The target was a cupin domain-containing protein from Pseudomonadota, possibly just one domain of the full protein. The site consisted of β-strands and their neighbouring loops, where hydrophobic side chains mixed with histidines and acidic residues.

Target sequence: MCYRDLTPNRQGGRFIASHMVIHDGGLVPDMVHFHKARFQMIYCRKGWVHLLYEDQGPQFAMKAGDCVLQPPEIRYRVLECSPGFEVIEIGCPAEHMTCIDHDMPLPNGAVNPERVFNGQRFARHQAEKADWQAGRLEGIEFRDIGIAAATEGLASVRVWRLRQGTTRIPAVKHGAEFVFYFVLEGTVTLKAEGQGAQDLSAGG

The starting design, a 78-residue minibinder: MTDEYFEEIDDPELLEKAREFLKKNIEWFDDDSDYPIQQYRDKKNPGRAYFNVYRRYSEGGKAEYELFYYKGRFYLLF

In silico complex, binder last:
């Protein structure tokens, strides 16, 4: 998927990618909040965080490699995170409101995993349960995060890994209006039409 | 923080502590004088403070993030 409202004349019409490191960690007070965003996902790079989402049952741990799609305006809270917790956040629009819900307790006693929030469902992907699939290119595997299904094609997210024995990836073409790459481990050289080669390493 | 439960405040000592937390714990933090950190108090729970923290990205725009303070500690909303 691409964000169709990315126009050059709108503030907050762009995607933003953030990498956050929470050094101290610890318990988080009860602060139910939500985002007035069209799209938002988080990916745990290191450590863990405990989360609670409206209508999605009991708290759960998001561990390294896990991903969560946060549908528009879903209420949630953070309970605790590890020291050095790292999260990657992709959001659209880049400028959006974050609001506190002073009235909703969590857990809210309901379990409705198919609830639709402005065209999207909540999605949780656990890396340890992932089914790694062969990519189209030799020596490449991916795990699908479930975001395409949960957003009915608004966005798609995959985590890729390069199996030993492949040293070059042929050119690929995408129909998306926005494509984002983040190197989780190792180094990748990217070549783009009209832009020379560029090396990316873990954290970039 | 623009809803009916919040009022904008100016507490320079607490703001300085918020900046120290951000510099220590948030690698992407960029203290941008063009987009100052806005400070609010929760009218329903005056022991809670909130901060709109801005990040400038490469095309000259900004993104808004939330930091909150409760019982002597800061927390980042994401």
């Amino acid at each position: 998927m691409c964000y169709r409202d990315l126009t050059p004349n709108r503030q907050g019409g762009r995607f933003i990618a953030s990498h956050m490191v929470i050094h101290d960690g610890g318990l988080v007070p009860d602060m139910v909040h939500f985002h007035k965003a069209r799209f938002q996902m988080i990916y745990c790079r290191k450590g863990w965080v405990h989360l609670l989402y409206e209508d999605q049952g009991p708290q759960f741990a998001m561990k390294a490699g896990d991903c969560v799609l946060q549908p528009p305006e879903i209420r949630y809270r953070v309970l605790e995170c590890s020291p050095g917790f790292e999260v990657i956040e992709i959001g659209c629009p880049a400028e959006h409101m974050t609001c506190i819900d002073h009235d909703m307790p969590l857990p809210n006693g309901a379990v409705n995993p198919e609830r639709v929030f402005n065209g999207q469902r909540f999605a949780r992907h656990q890396a340890e349960k992932a089914d790694w699939q062969a990519g189209r290119l030799e020596g490449i595997e991916f795990r699908d995060i479930g975001i395409a299904a949960a957003t009915e094609g608004l966005a798609s997210v995959r985590v890729w890994r390069l199996r030993q024995g492949t040293t070059r990836i042929p050119a690929v073409k995408h129909g998306a209006e926005f494509v984002f790459y983040f190197v989780l481990e190792g180094t990748v050289t990217l070549k783009a039409e009209g832009q020379g080669a560029q090396d990316l390493s873990a954290g970039g | 923080m623009t809803d009916e439960y919040f009022e904008e405040i100016d507490d320079p000592e607490l703001l300085e502590k918020a900046r120290e937390f951000l510099k220590k714990n948030i690698e992407w933090f960029d203290d941008d004088s063009d987009y100052p950190i806005q400070q609010y108090r929760d009218k329903k729970n005056p022991g809670r403070a909130y901060f709109n923290v801005y990040r400038r990205y490469s095309e000259g725009g900004k993104a808004e993030y939330e930091l909150f303070y409760y019982k002597g500690r800061f927390y980042l909303l994401f």

At the outset, the binder's C-terminal Leu76, Leu77 and Phe78 lay against a largely hydrophobic patch that included target Met20, Ile22, Met31 and Ile42, while binder Phe68, Tyr70 and Tyr75 gathered around target Pro29. All structures and effects on binding described here were computed, and none was measured in the lab.

## Candidate 1: K44R

The binder loop edit K44R ranked about level with the start and was not kept. Lys44 had formed a salt bridge with target Asp103. Arginine preserved it and also leaned on target His102, but the extra contact brought no evident benefit.

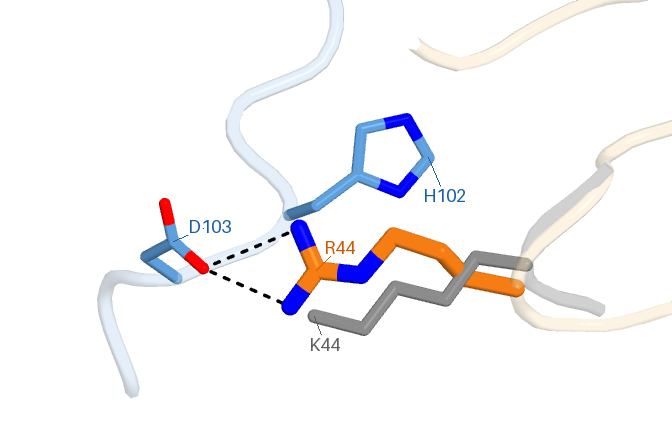
K44R beside target His102 and Asp103, with the old side chain in gray, the new one in orange and target residues in blue. Each close-up shows one of several predicted models, with close polar atoms joined by dashes; some don't hold up in repeat predictions, and the text doesn't count them.

## Candidate 2: K62L and A63P

Together, K62L and A63P strengthened predicted binding, and both were carried forward. In this binder loop, Lys62 had only grazed target Glu95, and Ala63 had no consistent partner. Leu62 lay along target Glu95, His96 and Met97, while Pro63 formed a hydrogen bond between its backbone and that of His96. Leucine offers a nonpolar surface and proline restricts the backbone, so the pair may have settled one loop against the other. Neither edit was tested alone.

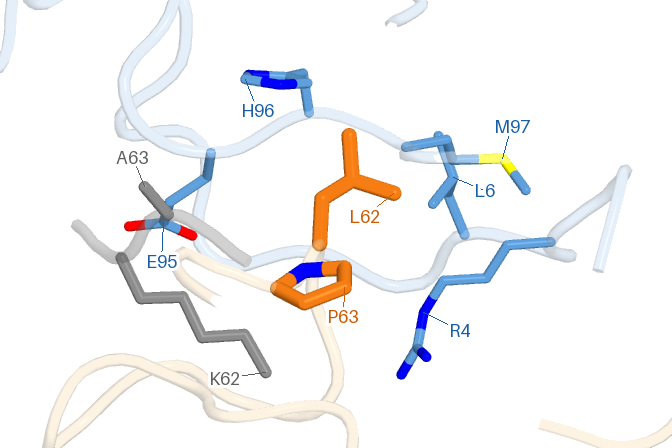
K62L and A63P near target Glu95, His96 and Met97, with the old binder laid onto the new pose.

## Candidate 3: K44R

On the updated design, K44R ranked worse and was dropped. Here binder Lys44 had no lasting contact with the target, whereas Arg44 made a salt bridge to target Asp103. That apparent gain did not explain the result.

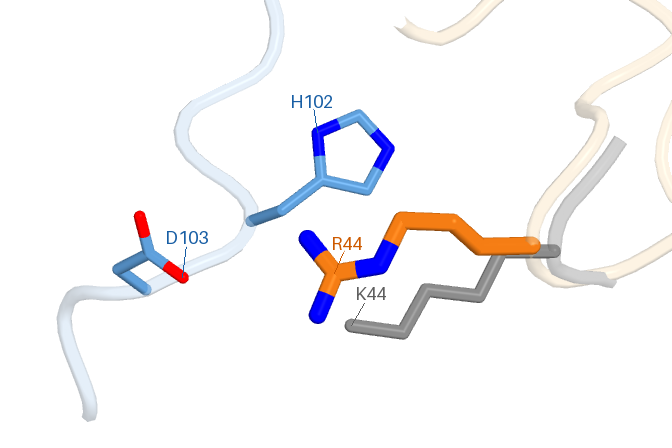
K44R with target His102 and Asp103.

## Candidate 4: W28E, Y50F, E64A and Y65W

The combination of W28E, Y50F, E64A and Y65W ranked better and became the best design so far. On the binder's fourth strand, Ala64 removed a negative charge near target Glu95, which plausibly eased repulsion. Next door, Trp65 rested on target Tyr3, whereas the tyrosine had only brushed target Ile16 and Ser18.

The other edits looked less favorable. Binder Glu28 gave up tryptophan's contacts with target Ser18 and His19 and sat near the like-charged target Asp5. Binder Phe50 held on to target Ile100 but lost Met31. The pose also shifted, and no single edit could be credited.

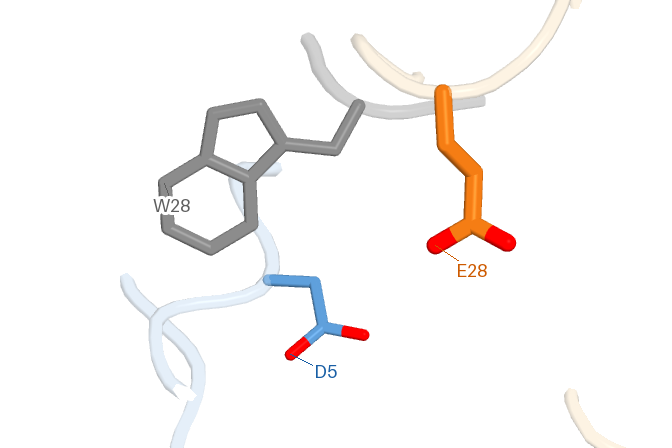
W28E near target Asp5, with the old binder superimposed on the new pose.

## Candidate 5: E66S

E66S was expected to help, so it stayed. Glu66, on the binder's fourth strand, had touched target Thr98 and hydrogen-bonded to it; serine kept the contact without the bond. The binder repositioned, and its helix residue Asn25 left target Met1 to bond with the backbone of target Val21 and His23. Binder Lys24 also gained a backbone hydrogen bond to His23. A smaller, uncharged side chain may have allowed a better fit elsewhere.

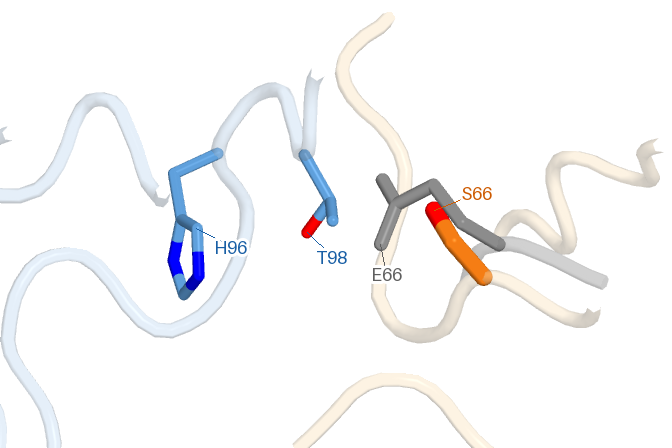
E66S beside target His96 and Thr98.

## Candidate 6: G60S

With G60S, predicted binding was essentially unchanged, and the glycine remained. Binder Gly60 had made no stable contact, while Ser60 and nearby binder Ser58 both hydrogen-bonded to target Glu95. Such bonds from a loop may do little more than replace bonds to water.

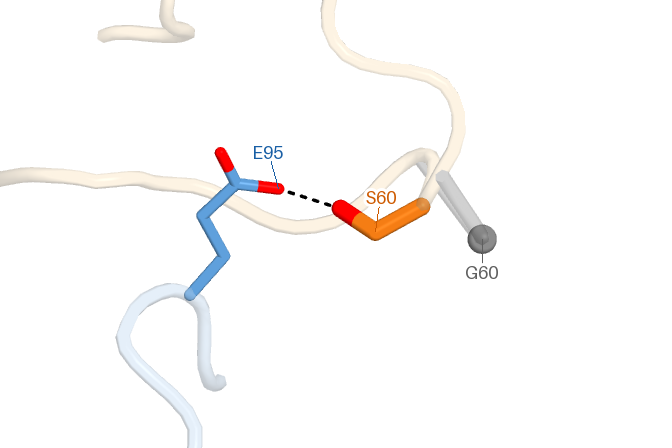
G60S beside target Glu95.

## Candidate 7: R48G, R55Q, L62Y and L76V

Combining R48G, R55Q, L62Y and L76V weakened predicted binding, and the set was discarded. Binder Gln55 lost arginine's salt bridge to target Glu95, and the shorter Val76 reached target Met20 but no longer Ile22. Either loss could have mattered. Binder Tyr62 kept leucine's partners, and Gly48 gave up only glancing contacts with target Asp30 and Met31, although glycine can also destabilize a strand.

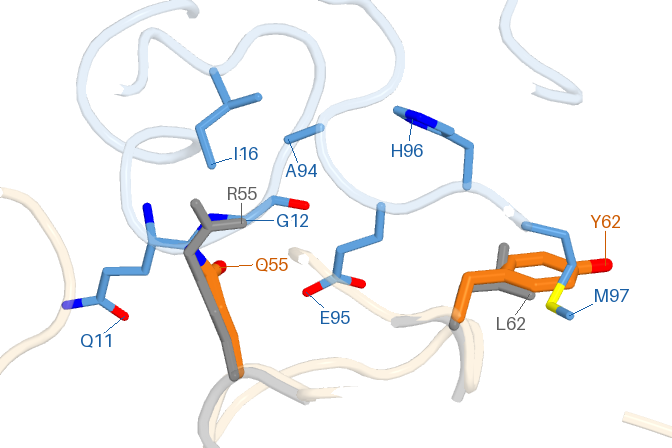
L62Y and R55Q, with target residues including Ile16, Glu95, His96 and Met97.

## Candidate 8: K24Y, E27I, L62F and S66F

The candidate carrying K24Y, E27I, L62F and S66F ranked worse than the best design so far. Binder residues 24, 25 and 27 lost their hydrogen bonds along target His19, Val21 and His23 and turned to the target's N-terminal residues instead. Binder Phe62 retained the same loop contacts, and Phe66 touched target Ile100 as well as Thr98. The added hydrophobic contact may not have made up for the lost backbone pairing.

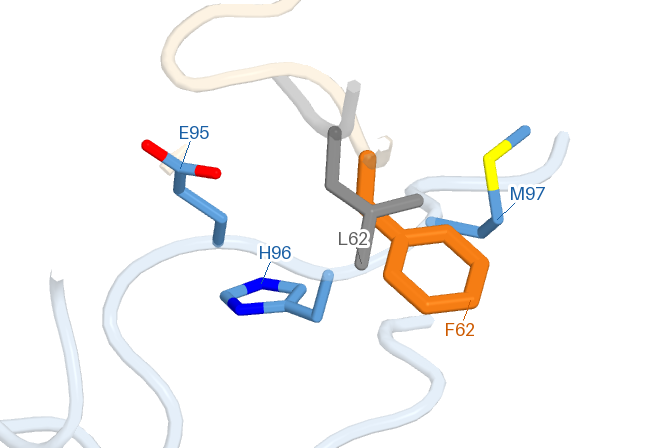
L62F against target Glu95, His96 and Met97.

## Candidate 9: L77Q

L77Q was expected to hurt, and leucine was retained. Binder Leu77 had nestled against target His33 and Thr98, but glutamine kept only Thr98. Neighbouring binder Phe78 also lost its backbone hydrogen bond to His33. Despite some new contacts elsewhere, a polar amide seemed less able than leucine to seat the binder's tail.

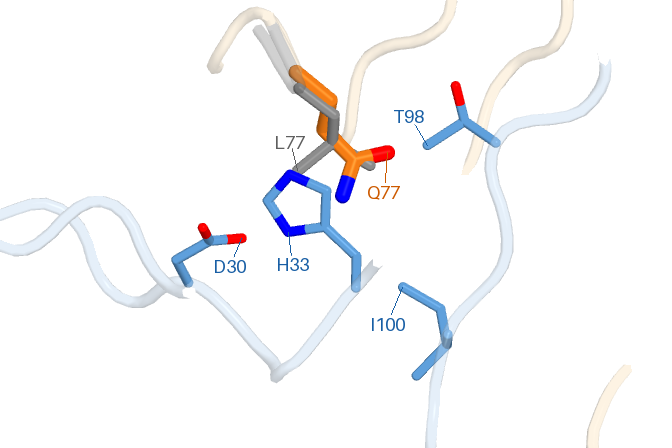
L77Q among target Asp30, His33, Thr98 and Ile100.

## Candidate 10: N25Y, R48K, L62N and Y75L

After N25Y, R48K, L62N and Y75L, predicted binding was far weaker, and none was kept. The pose changed, with binder Tyr25 moving to target Met1 and Tyr3, and the hydrogen bonds along target His19, Val21 and His23 disappeared. Binder Asn62 lost target Met97, Leu75 lost target Val28, and Lys48 remained marginal. Disruption at several places at once probably accounted for the size of the drop.

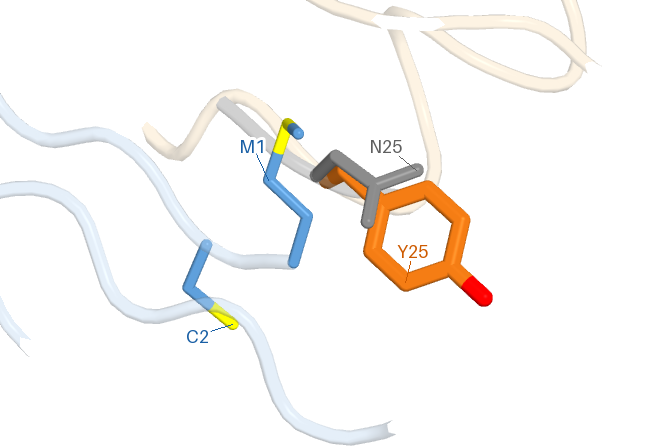
N25Y near target Met1 and Cys2, with the old binder overlaid on the new pose.

## Candidate 11: F68V

F68V ranked better and was carried forward. On the binder's fourth strand, Phe68 had touched target Pro29 and Met31, while valine touched only Met31. Elsewhere, binder Tyr5 gained a hydrogen bond to target Asp103, and binder Asp42 gained one to target His102. Valine suits β-strands, and its smaller size may have let the sheet settle toward that target loop.

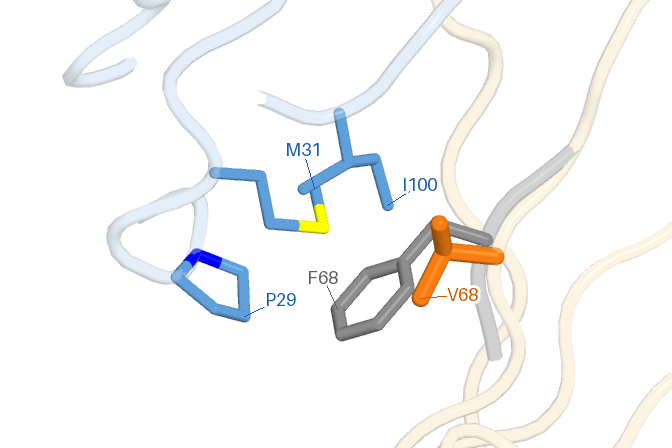
F68V with target Pro29, Met31 and Ile100.

## Candidate 12: K44R

In this background, K44R made no appreciable difference to the ranking and was left out. Binder Lys44 already rested on target His102, and arginine added a salt bridge to target Asp103. As before, pairing Arg44 with that aspartate gave no predicted advantage.

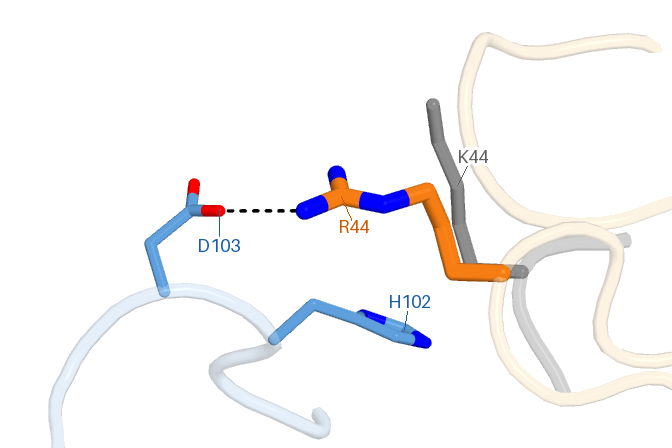
K44R next to target His102 and Asp103.

## Candidate 13: K44A and R55V

The pair K44A and R55V gave weaker predicted binding and was rejected. Binder Ala44 scarcely reached target His102. Binder Val55 lost both the salt bridge to target Glu95 and a hydrogen bond to the backbone of target Ala94. Those interactions may have outweighed Arg55's closeness to the positive target Arg14, though the two edits were not separated.

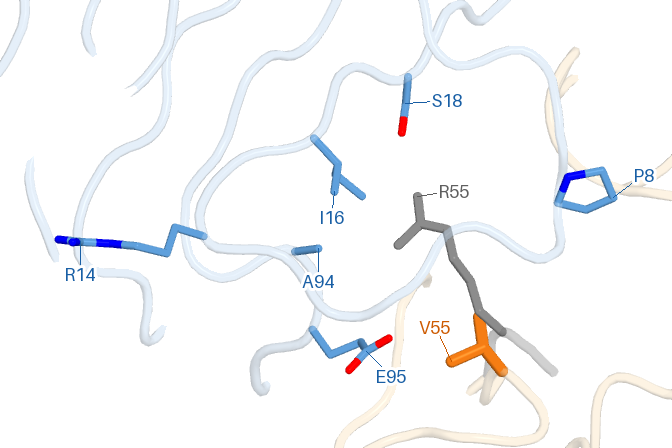
R55V, with target residues including Arg14, Ala94 and Glu95.

## Candidate 14: Y70F

Y70F was expected neither to help nor to hurt, so tyrosine stayed. Either ring on this binder strand lay against target Pro29, suggesting that the hydroxyl contributed little.

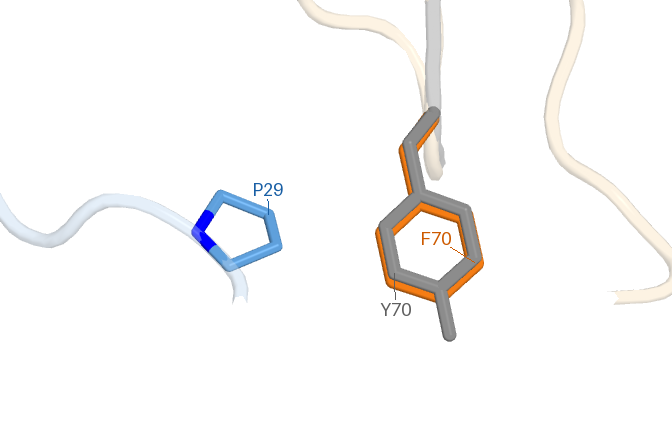
Y70F against target Pro29.

## Candidate 15: G60S

G60S again ranked about the same and was not adopted. Unlike glycine, binder Ser60 touched target Glu95 and hydrogen-bonded to it, and binder Ser58 gained a bond there too. Competition with water could again have cancelled the benefit.

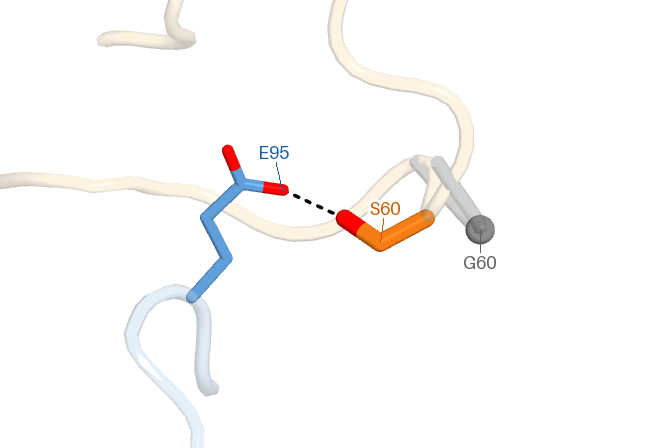
G60S with target Glu95.

## What the predictions favored

The best design overall was candidate 11, which ranked far better than the start and had a confidently predicted interface. It carried W28E, Y50F, K62L, A63P, E64A, Y65W, E66S and F68V.

Its sequence: MTDEYFEEIDDPELLEKAREFLKKNIEEFDDDSDYPIQQYRDKKNPGRAFFNVYRRYSEGGLPAWSLVYYKGRFYLLF

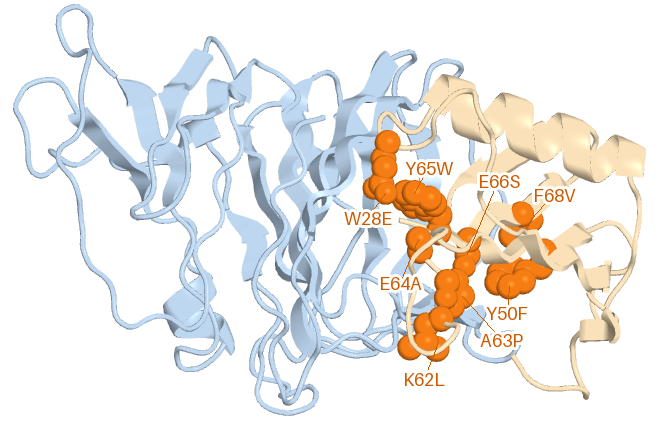
The whole final complex, with the target in pale blue, the binder in pale orange and side chains that differ from the start as orange spheres.

The predictions favored a hydrophobic binder tail, with Leu76 on target Met20 and Ile22, Leu77 on target Met31, His33 and Thr98, and Phe78 on target Ile42, Val78 and Phe85. Of these, only Leu77 was tested alone. Aromatic rings at binder positions 70 and 75 covered target Pro29. The target loop from Ala94 to Met97 was best met by a positive Arg55, a nonpolar Leu62 and Pro63, though that evidence came from combined edits. On the binder's fourth strand, small side chains were preferred at 66 and 68, where serine and valine each helped on their own.

The changes to avoid were glutamine at binder position 77 and, judging from grouped edits, removing Arg55 or disturbing the pairing of binder residues 24 to 27 with target His19, Val21 and His23. Extra polar contacts from binder Arg44 or Ser60 never strengthened predicted binding.